The target is a BRCT domain-containing protein from Pseudodesulfovibrio, possibly just one domain of it.

Target sequence: MPESRARAIMVETGLAEEEYSDLSEWELWEAICKLPGSFRQQFYAPEICFTGFGRGKEKAMLQEIARMNGYIVRSDVTNGLTFLCCGPEPGPAKIEKAEFRGVEMISLESFLGAVGIPMP

Starting minibinder sequence: MRRLTRRERRAYHRRLRRLMVVVLIDIAQRMIRAYEEGDVEAFLKYARAFVKIAQAYREELAEQ

Co-folded model of the target and the binder:
């Protein structure tokens, strides 16, 4: 068995072993998140929900940005949710669910930074 | 977190609308890179995302 799932993924990248052999588990997952989206989708698909952005076209745009970057978009705080991305007025029920389930809450700026898009 | 004023909420949504242009440029740049790398699947994925976001923006303008 591979020592970890993250290490198994790095083997598939084709990178020289020296580039990842000394990385910790968290460093490996950071490196995996920076891989091209097509490669990342094969091995890791974080699930994200957006709250507090209203129901308009802006939310739909954010959801599409997430999809093109390998995220699975959810409409609510589900059991497997990785991130709850909070806008200026997040729904209290979604905040409560995220706290109860231990889901990481992130800002729009953090999400955009992770996908390489500057906030204007 | 405190509730935003009406003015603050409007300013935030204006900022999000400006983000649409930044996003479309970013997607176009990703499409160009995918083409140069010969990654047809990535190119099509980004092209579909571009169309979806551009169509949403066009529909917003038509409702004004």
């Amino acid at each position: 068995m591979p020592e970890s799932r993250a290490r198994a993924i790095m083997v598939e990248t084709g990178l020289a072993e020296e580039e990842y052999s000394d990385l910790s588990e968290w460093e490996l997952w950071e490196a995996i998140c920076k891989l091209p989206g097509s490669f990342r989708q094969q091995f890791y698909a974080p699930e994200i929900c957006f709250t507090g952005f209203g129901r308009g076209k802006e939310k739909a745009m954010l959801q599409e940005i997430a999809r093109m970057n390998g995220y699975i978009v959810r409409s609510d705080v589900t059991n497997g949710l990785t991130f709850l991305c909070c806008g200026p007025e997040p729904g209290p029920a979604k905040i409560e669910k995220a706290e109860f389930r231990g889901v990481e809450m992130i800002s729009l700026e953090s999400f955009l930074g992770a996908v390489g898009i500057p906030m204007p | 977190m405190r509730r935003l004023t009406r003015r603050e909420r409007r300013a935030y949504h204006r900022r999000l609308r400006r983000l649409m242009v930044v996003v479309l440029i970013d997607i176009a740049q990703r499409m160009i890179r995918a083409y140069e790398e010969g990654d047809v699947e990535a190119f099509l994925k980004y092209a579909r995302a571009f169309v979806k976001i551009a169509q949403a923006y066009r529909e917003e303008l038509a409702e004004q």

Every structure and outcome here is computed rather than measured, with each design judged at its predicted binding interface.

## Trial 1: L19F

We begin with L19F, which underperforms in silico. In the binder's first helix, L19 nestles among the target's M61, L112 and P120. With phenylalanine there, the complex can no longer be modelled reliably. Both side chains are hydrophobic, so the likely trouble is shape: a rigid ring may not fit where a branched leucine does. We keep the starting design.

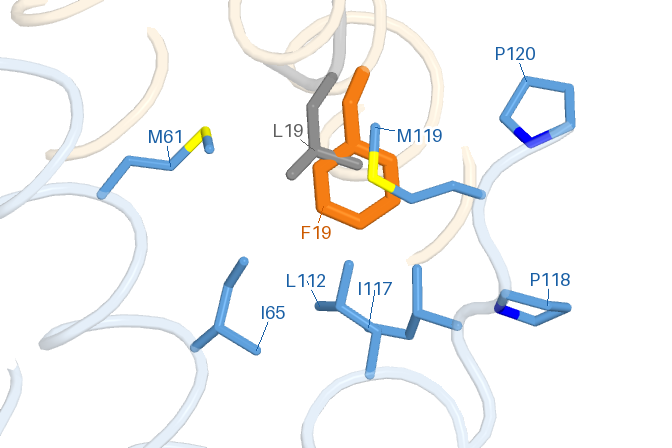
L19F beside target M61, L112 and P120, with the old side chain in gray, the new one in orange and target residues in blue. The close-ups each come from a single predicted structure, whose polar contacts are dashed; a bond that most other predictions lack is treated as absent in the text.

## Trial 2: M1I

M1I is predicted to be neutral. At the binder's N-terminal tip, methionine only grazes target P90, while isoleucine rests against C86. Binder Y12 also trades target F53 for L108. These look like exchanges of comparable contacts, and the swap is not kept.

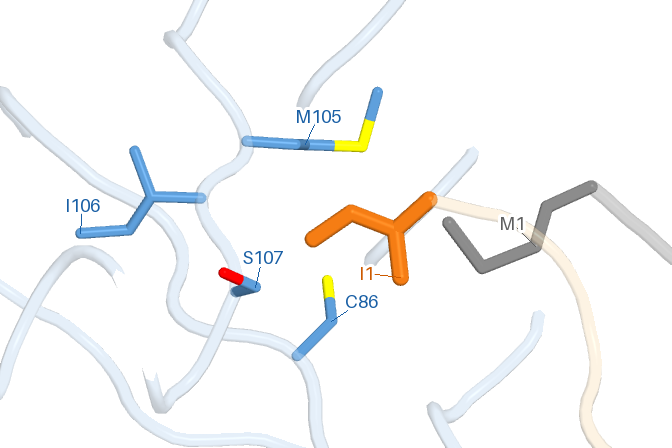
M1I near target C86, M105, I106 and S107, with the old binder laid onto the new pose.

## Trial 3: A56V

With A56V, the ranking hardly moves. On the binder's second helix, valine leans on target K57 just as alanine does, so the added bulk finds no new partner. A salt bridge appears between binder E63 and target R55, without evident benefit. We stay with alanine.

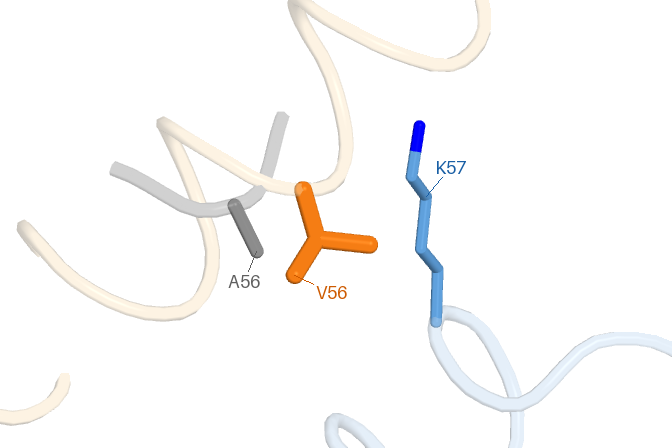
A56V next to target K57.

## Trial 4: R9M+R30N

R9M+R30N ranks lower, and we discard it. These arginines sit toward opposite ends of the binder's first helix. R9 forms a salt bridge with target E89, while R30 lies against M68 and hydrogen-bonds to N69 and the V115 backbone. The variant has no dependable placement. Methionine lacks the charge and asparagine the reach, but we cannot tell which loss matters more.

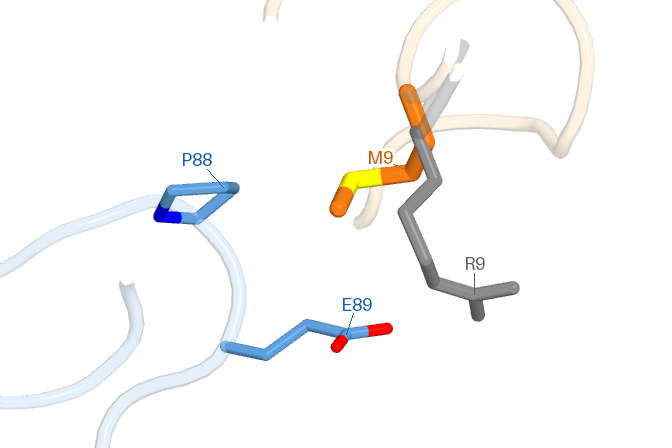
R9M near target P88 and E89.

## Trial 5: M20I

The modelled interface holds level with M20I. In the binder's first helix, methionine stretches across target K57, E58 and M61. The shorter isoleucine retains only M61, while binder Y12 picks up target L108. Hydrophobic contact with M61 may be the essential part of this position's job. Methionine stays.

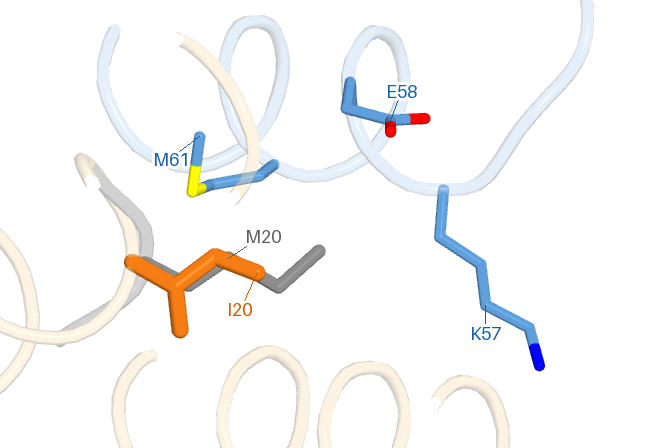
M20I beside target K57, E58 and M61.

## Trial 6: K45E+K52R

K45E+K52R, both in the binder's second helix, comes out about even. K45 only brushes target M68, and glutamate finds no lasting partner. R52 preserves the lysine's salt bridge to target E64, suggesting that either positive side chain will serve. Some packing slips away, including binder V23 against target I117 and binder A49 against E64. Neither swap is kept.

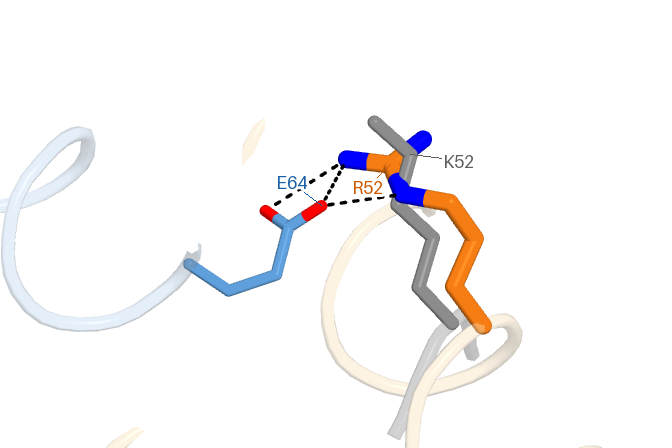
K52R facing target E64.

## Trial 7: R9M+R30S

For R9M+R30S, the modelled interface deteriorates. Again the prediction cannot settle on a bound arrangement. Methionine cannot replace binder R9's charge pairing with target E89, and serine is probably too short to reach N69 and V115 as R30 does. Since both arginines change together, the blame remains unassigned, and we keep both.

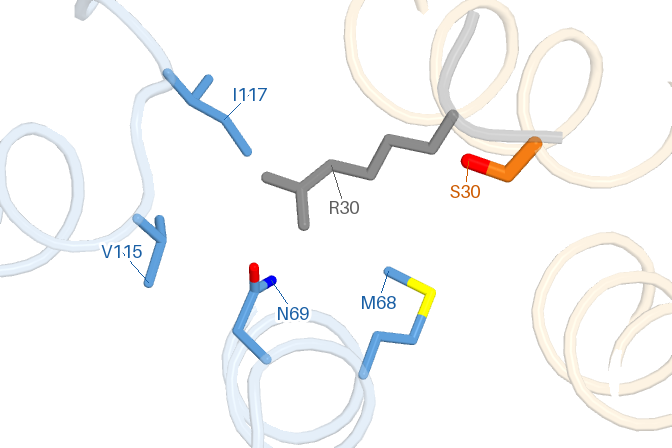
R30S near target M68, N69, V115 and I117.

## Trial 8: R15E+A49S

R15E+A49S makes little difference in silico. On the binder's first helix, R15 lies against target M119 and hydrogen-bonds to the P120 backbone, whereas glutamate makes no consistent contact. On the second, serine keeps alanine's packing against target E64 and M68 and adds a hydrogen bond to E64. The loss and gain may cancel, or both may be minor. We pass on the pair.

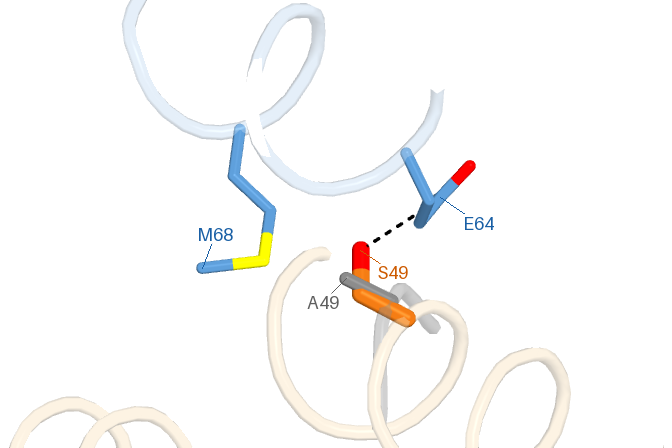
A49S beside target E64 and M68.

## Trial 9: R30L

R30L on its own is predicted to be deleterious. Leucine could in principle cover target M68, but its side chain cannot hydrogen-bond to N69 or the V115 backbone, and no convincing complex emerges. Changing binder R30 is therefore enough to do harm. Taken with the asparagine and serine variants, this suggests a need for both length and hydrogen-bond donors. R30 stays.

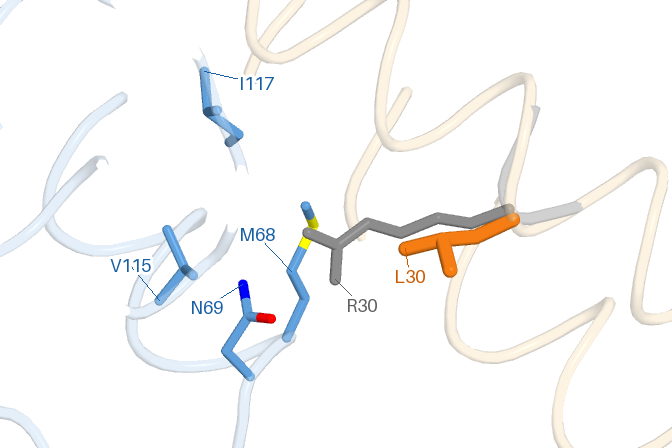
R30L near target M68, N69, V115 and I117, with the variant laid onto the earlier design's pose.

## Trial 10: M1Y+A56R

M1Y+A56R ranks alongside the best design so far. At the binder's tip, tyrosine turns a glancing touch into packing against target P90 and I95. Arginine at binder position 56 contacts target A60 instead of K57, and binder Y12 again exchanges F53 for L108. The rearrangement brings no net gain, so we leave both behind.

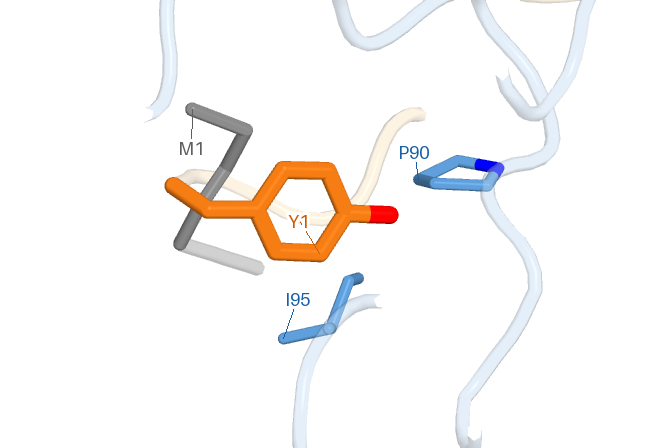
M1Y beside target P90 and I95, with the old binder laid onto the new pose.

## Trial 11: R15K

The prediction for R15K is neutral. Lysine keeps the binder's contact with target M119 but gives up the hydrogen bond to the P120 backbone. That bond thus appears dispensable, which also fits the earlier glutamate variant. The starting design remains the best design so far.

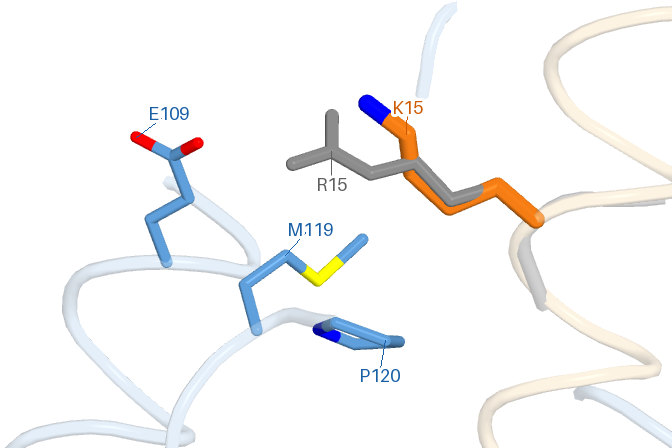
R15K near target E109, M119 and P120.

## Trial 12: R15F+D26N

R15F+D26N outperforms the best design so far by a wide margin in silico. Binder F15 gives up arginine's hydrogen bond and spreads its ring over target L108, M119 and P120, a nonpolar patch that plausibly suits it better than a charged group.

Farther along the same helix, D26 only skims target M68, G116 and I117. N26 hydrogen-bonds to the G116 backbone and sits against I117. An amide can donate a hydrogen to a backbone carbonyl, which a charged aspartate cannot. Either swap could account for the gain, and both go forward.

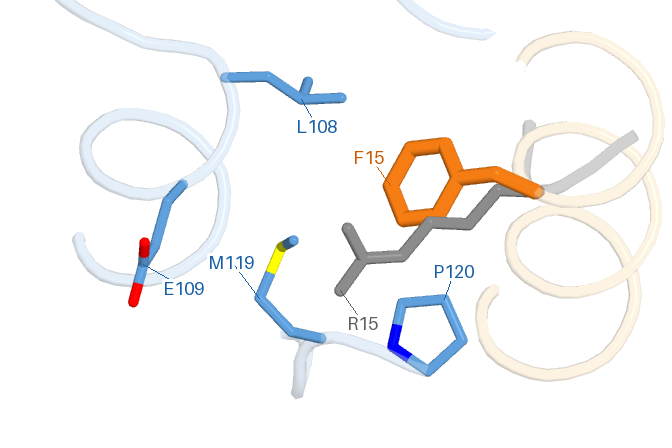
R15F among target L108, E109, M119 and P120.

## Trial 13: E60A

With E60A, the modelled interface improves. Near the end of the binder's second helix, E60 rests on target K57 but also brings its negative charge close to target E58. Alanine scarcely reaches either. Binder R17 now forms a salt bridge with E58, and binder M20 settles against K57. Removing the repulsion probably frees E58 for a better partner. We carry this swap forward.

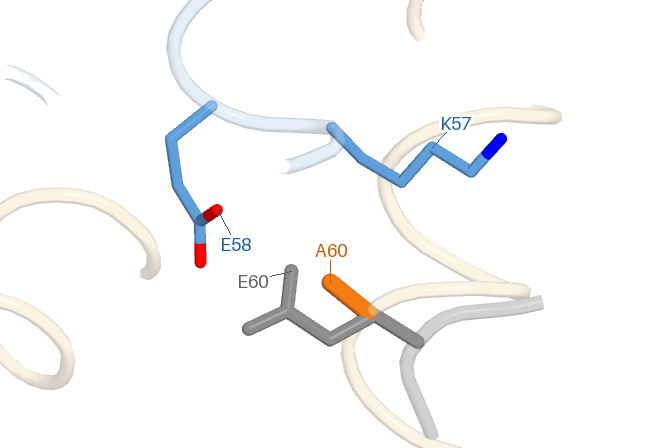
E60A next to target K57 and E58.

## Trial 14: R18E

R18E leaves the ranking essentially unchanged. In the best design so far, this first-helix residue sits at the fringe of the interface, just brushing target P120, and glutamate does the same. So marginal a contact seems indifferent to charge. We keep arginine.

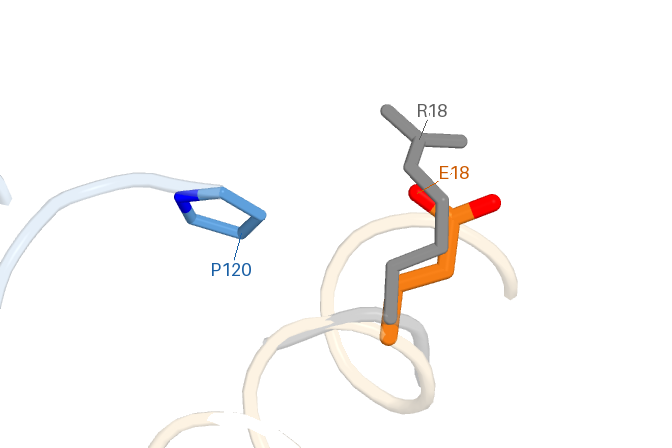
R18E near target P120.

## Trial 15: M20R+A49N

M20R+A49N ranks far lower and is dropped. Binder M20 lies across target K57, E58 and M61, and binder A49 sits against M68. The variant yields no trustworthy complex. Arginine may force a charge into a hydrophobic contact, and asparagine may crowd a spot where alanine and serine fit. These possibilities cannot be separated here.

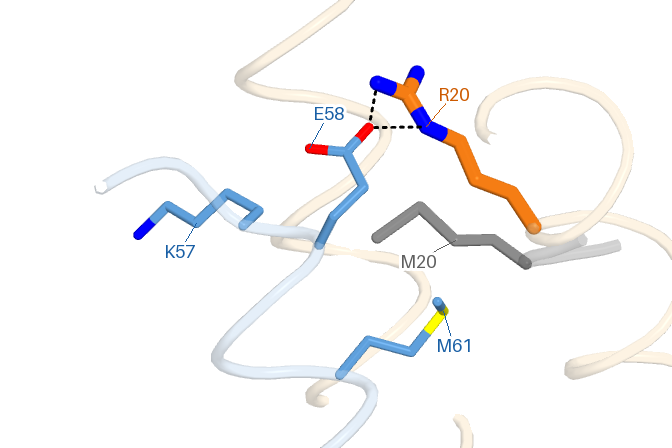
M20R near target K57, E58 and M61.

## Trial 16: M20K+R30L

M20K+R30L is predicted to be strongly deleterious. Once more, the binder has no reliable position on the target. Leucine forfeits R30's hydrogen bonds to target N69 and V115, and we have seen that swap do harm alone. Lysine would put a positive charge beside target K57 and M61, which may add to the damage, though its share is unknown. Neither swap is kept.

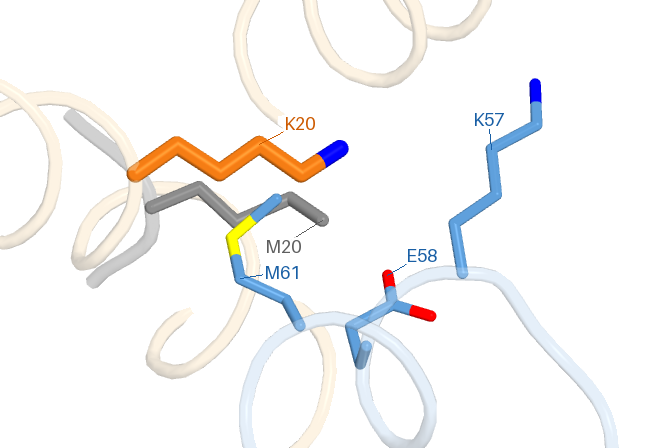
M20K near target K57, E58 and M61.

## Trial 17: K45M+A56L

K45M+A56L ranks higher. In the binder's second helix, M45 loses lysine's hydrogen bond to the target M68 backbone and only grazes that residue. L56, however, turns alanine's faint contact with target K57 into packing against K57, A60 and M61. The binder's own A60 also closes in on K57.

Leucine may fill space that valine could not reach and arginine did not suit. That is an inference, since those were tried on the starting design and L56 never appears without M45. Both swaps are kept.

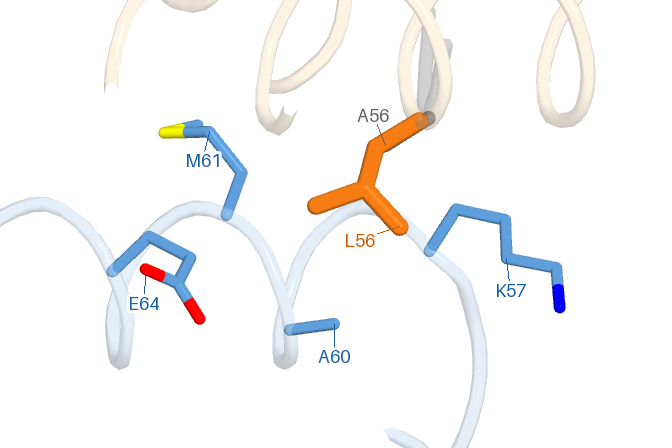
A56L among target K57, A60, M61 and E64.

## What this target wants

The overall best design carries R15F+D26N+K45M+A56L+E60A. It ranks far above the start, and its interface is predicted with confidence.

Final sequence: MRRLTRRERRAYHRFLRRLMVVVLINIAQRMIRAYEEGDVEAFLMYARAFVKIAQLYREALAEQ

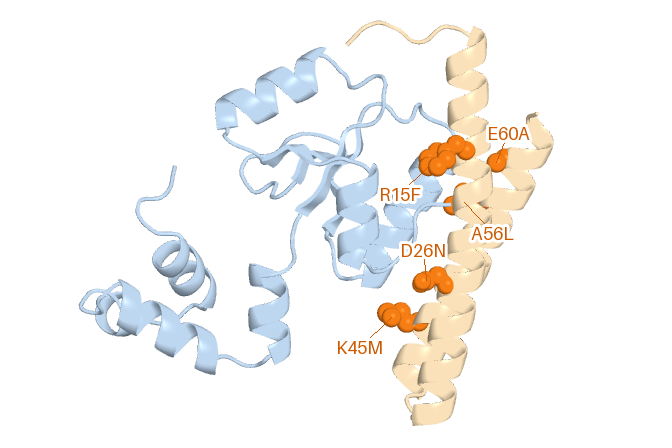
The whole final complex, with the target in pale blue, the binder in pale orange and the side chains that differ from the start as orange spheres.

The predictions favor a hydrophobic center with carefully fitted side chains. On the binder's first helix, L19 meets target M61, L112 and P120, and position 20 covers M61 with methionine or isoleucine. Binder V22, V23, I27 and I53, all untested, extend this surface, and a small residue at 49 fits against target M68. The best design adds an aromatic ring at 15 over target L108, M119 and P120, and leucine at 56 over target K57, A60 and M61, though each arrived with a second swap.

Around that center, the predictions favor matched polar partners. Binder R30 has the clearest support, reaching target N69 and the V115 backbone, with N26 nearby bonding to the G116 backbone. Positive residues at binder positions 9, 17 and 52 meet target E89, E58 and E64, respectively, although their individual worth is unproven. Binder positions 1 and 18 appear tolerant.

The models argue against phenylalanine at binder position 19, a shorter replacement for R30 and, more tentatively, a positive charge at 20. They also disfavor glutamate at binder position 60, where a small, uncharged side chain leaves target E58 free to pair with binder R17.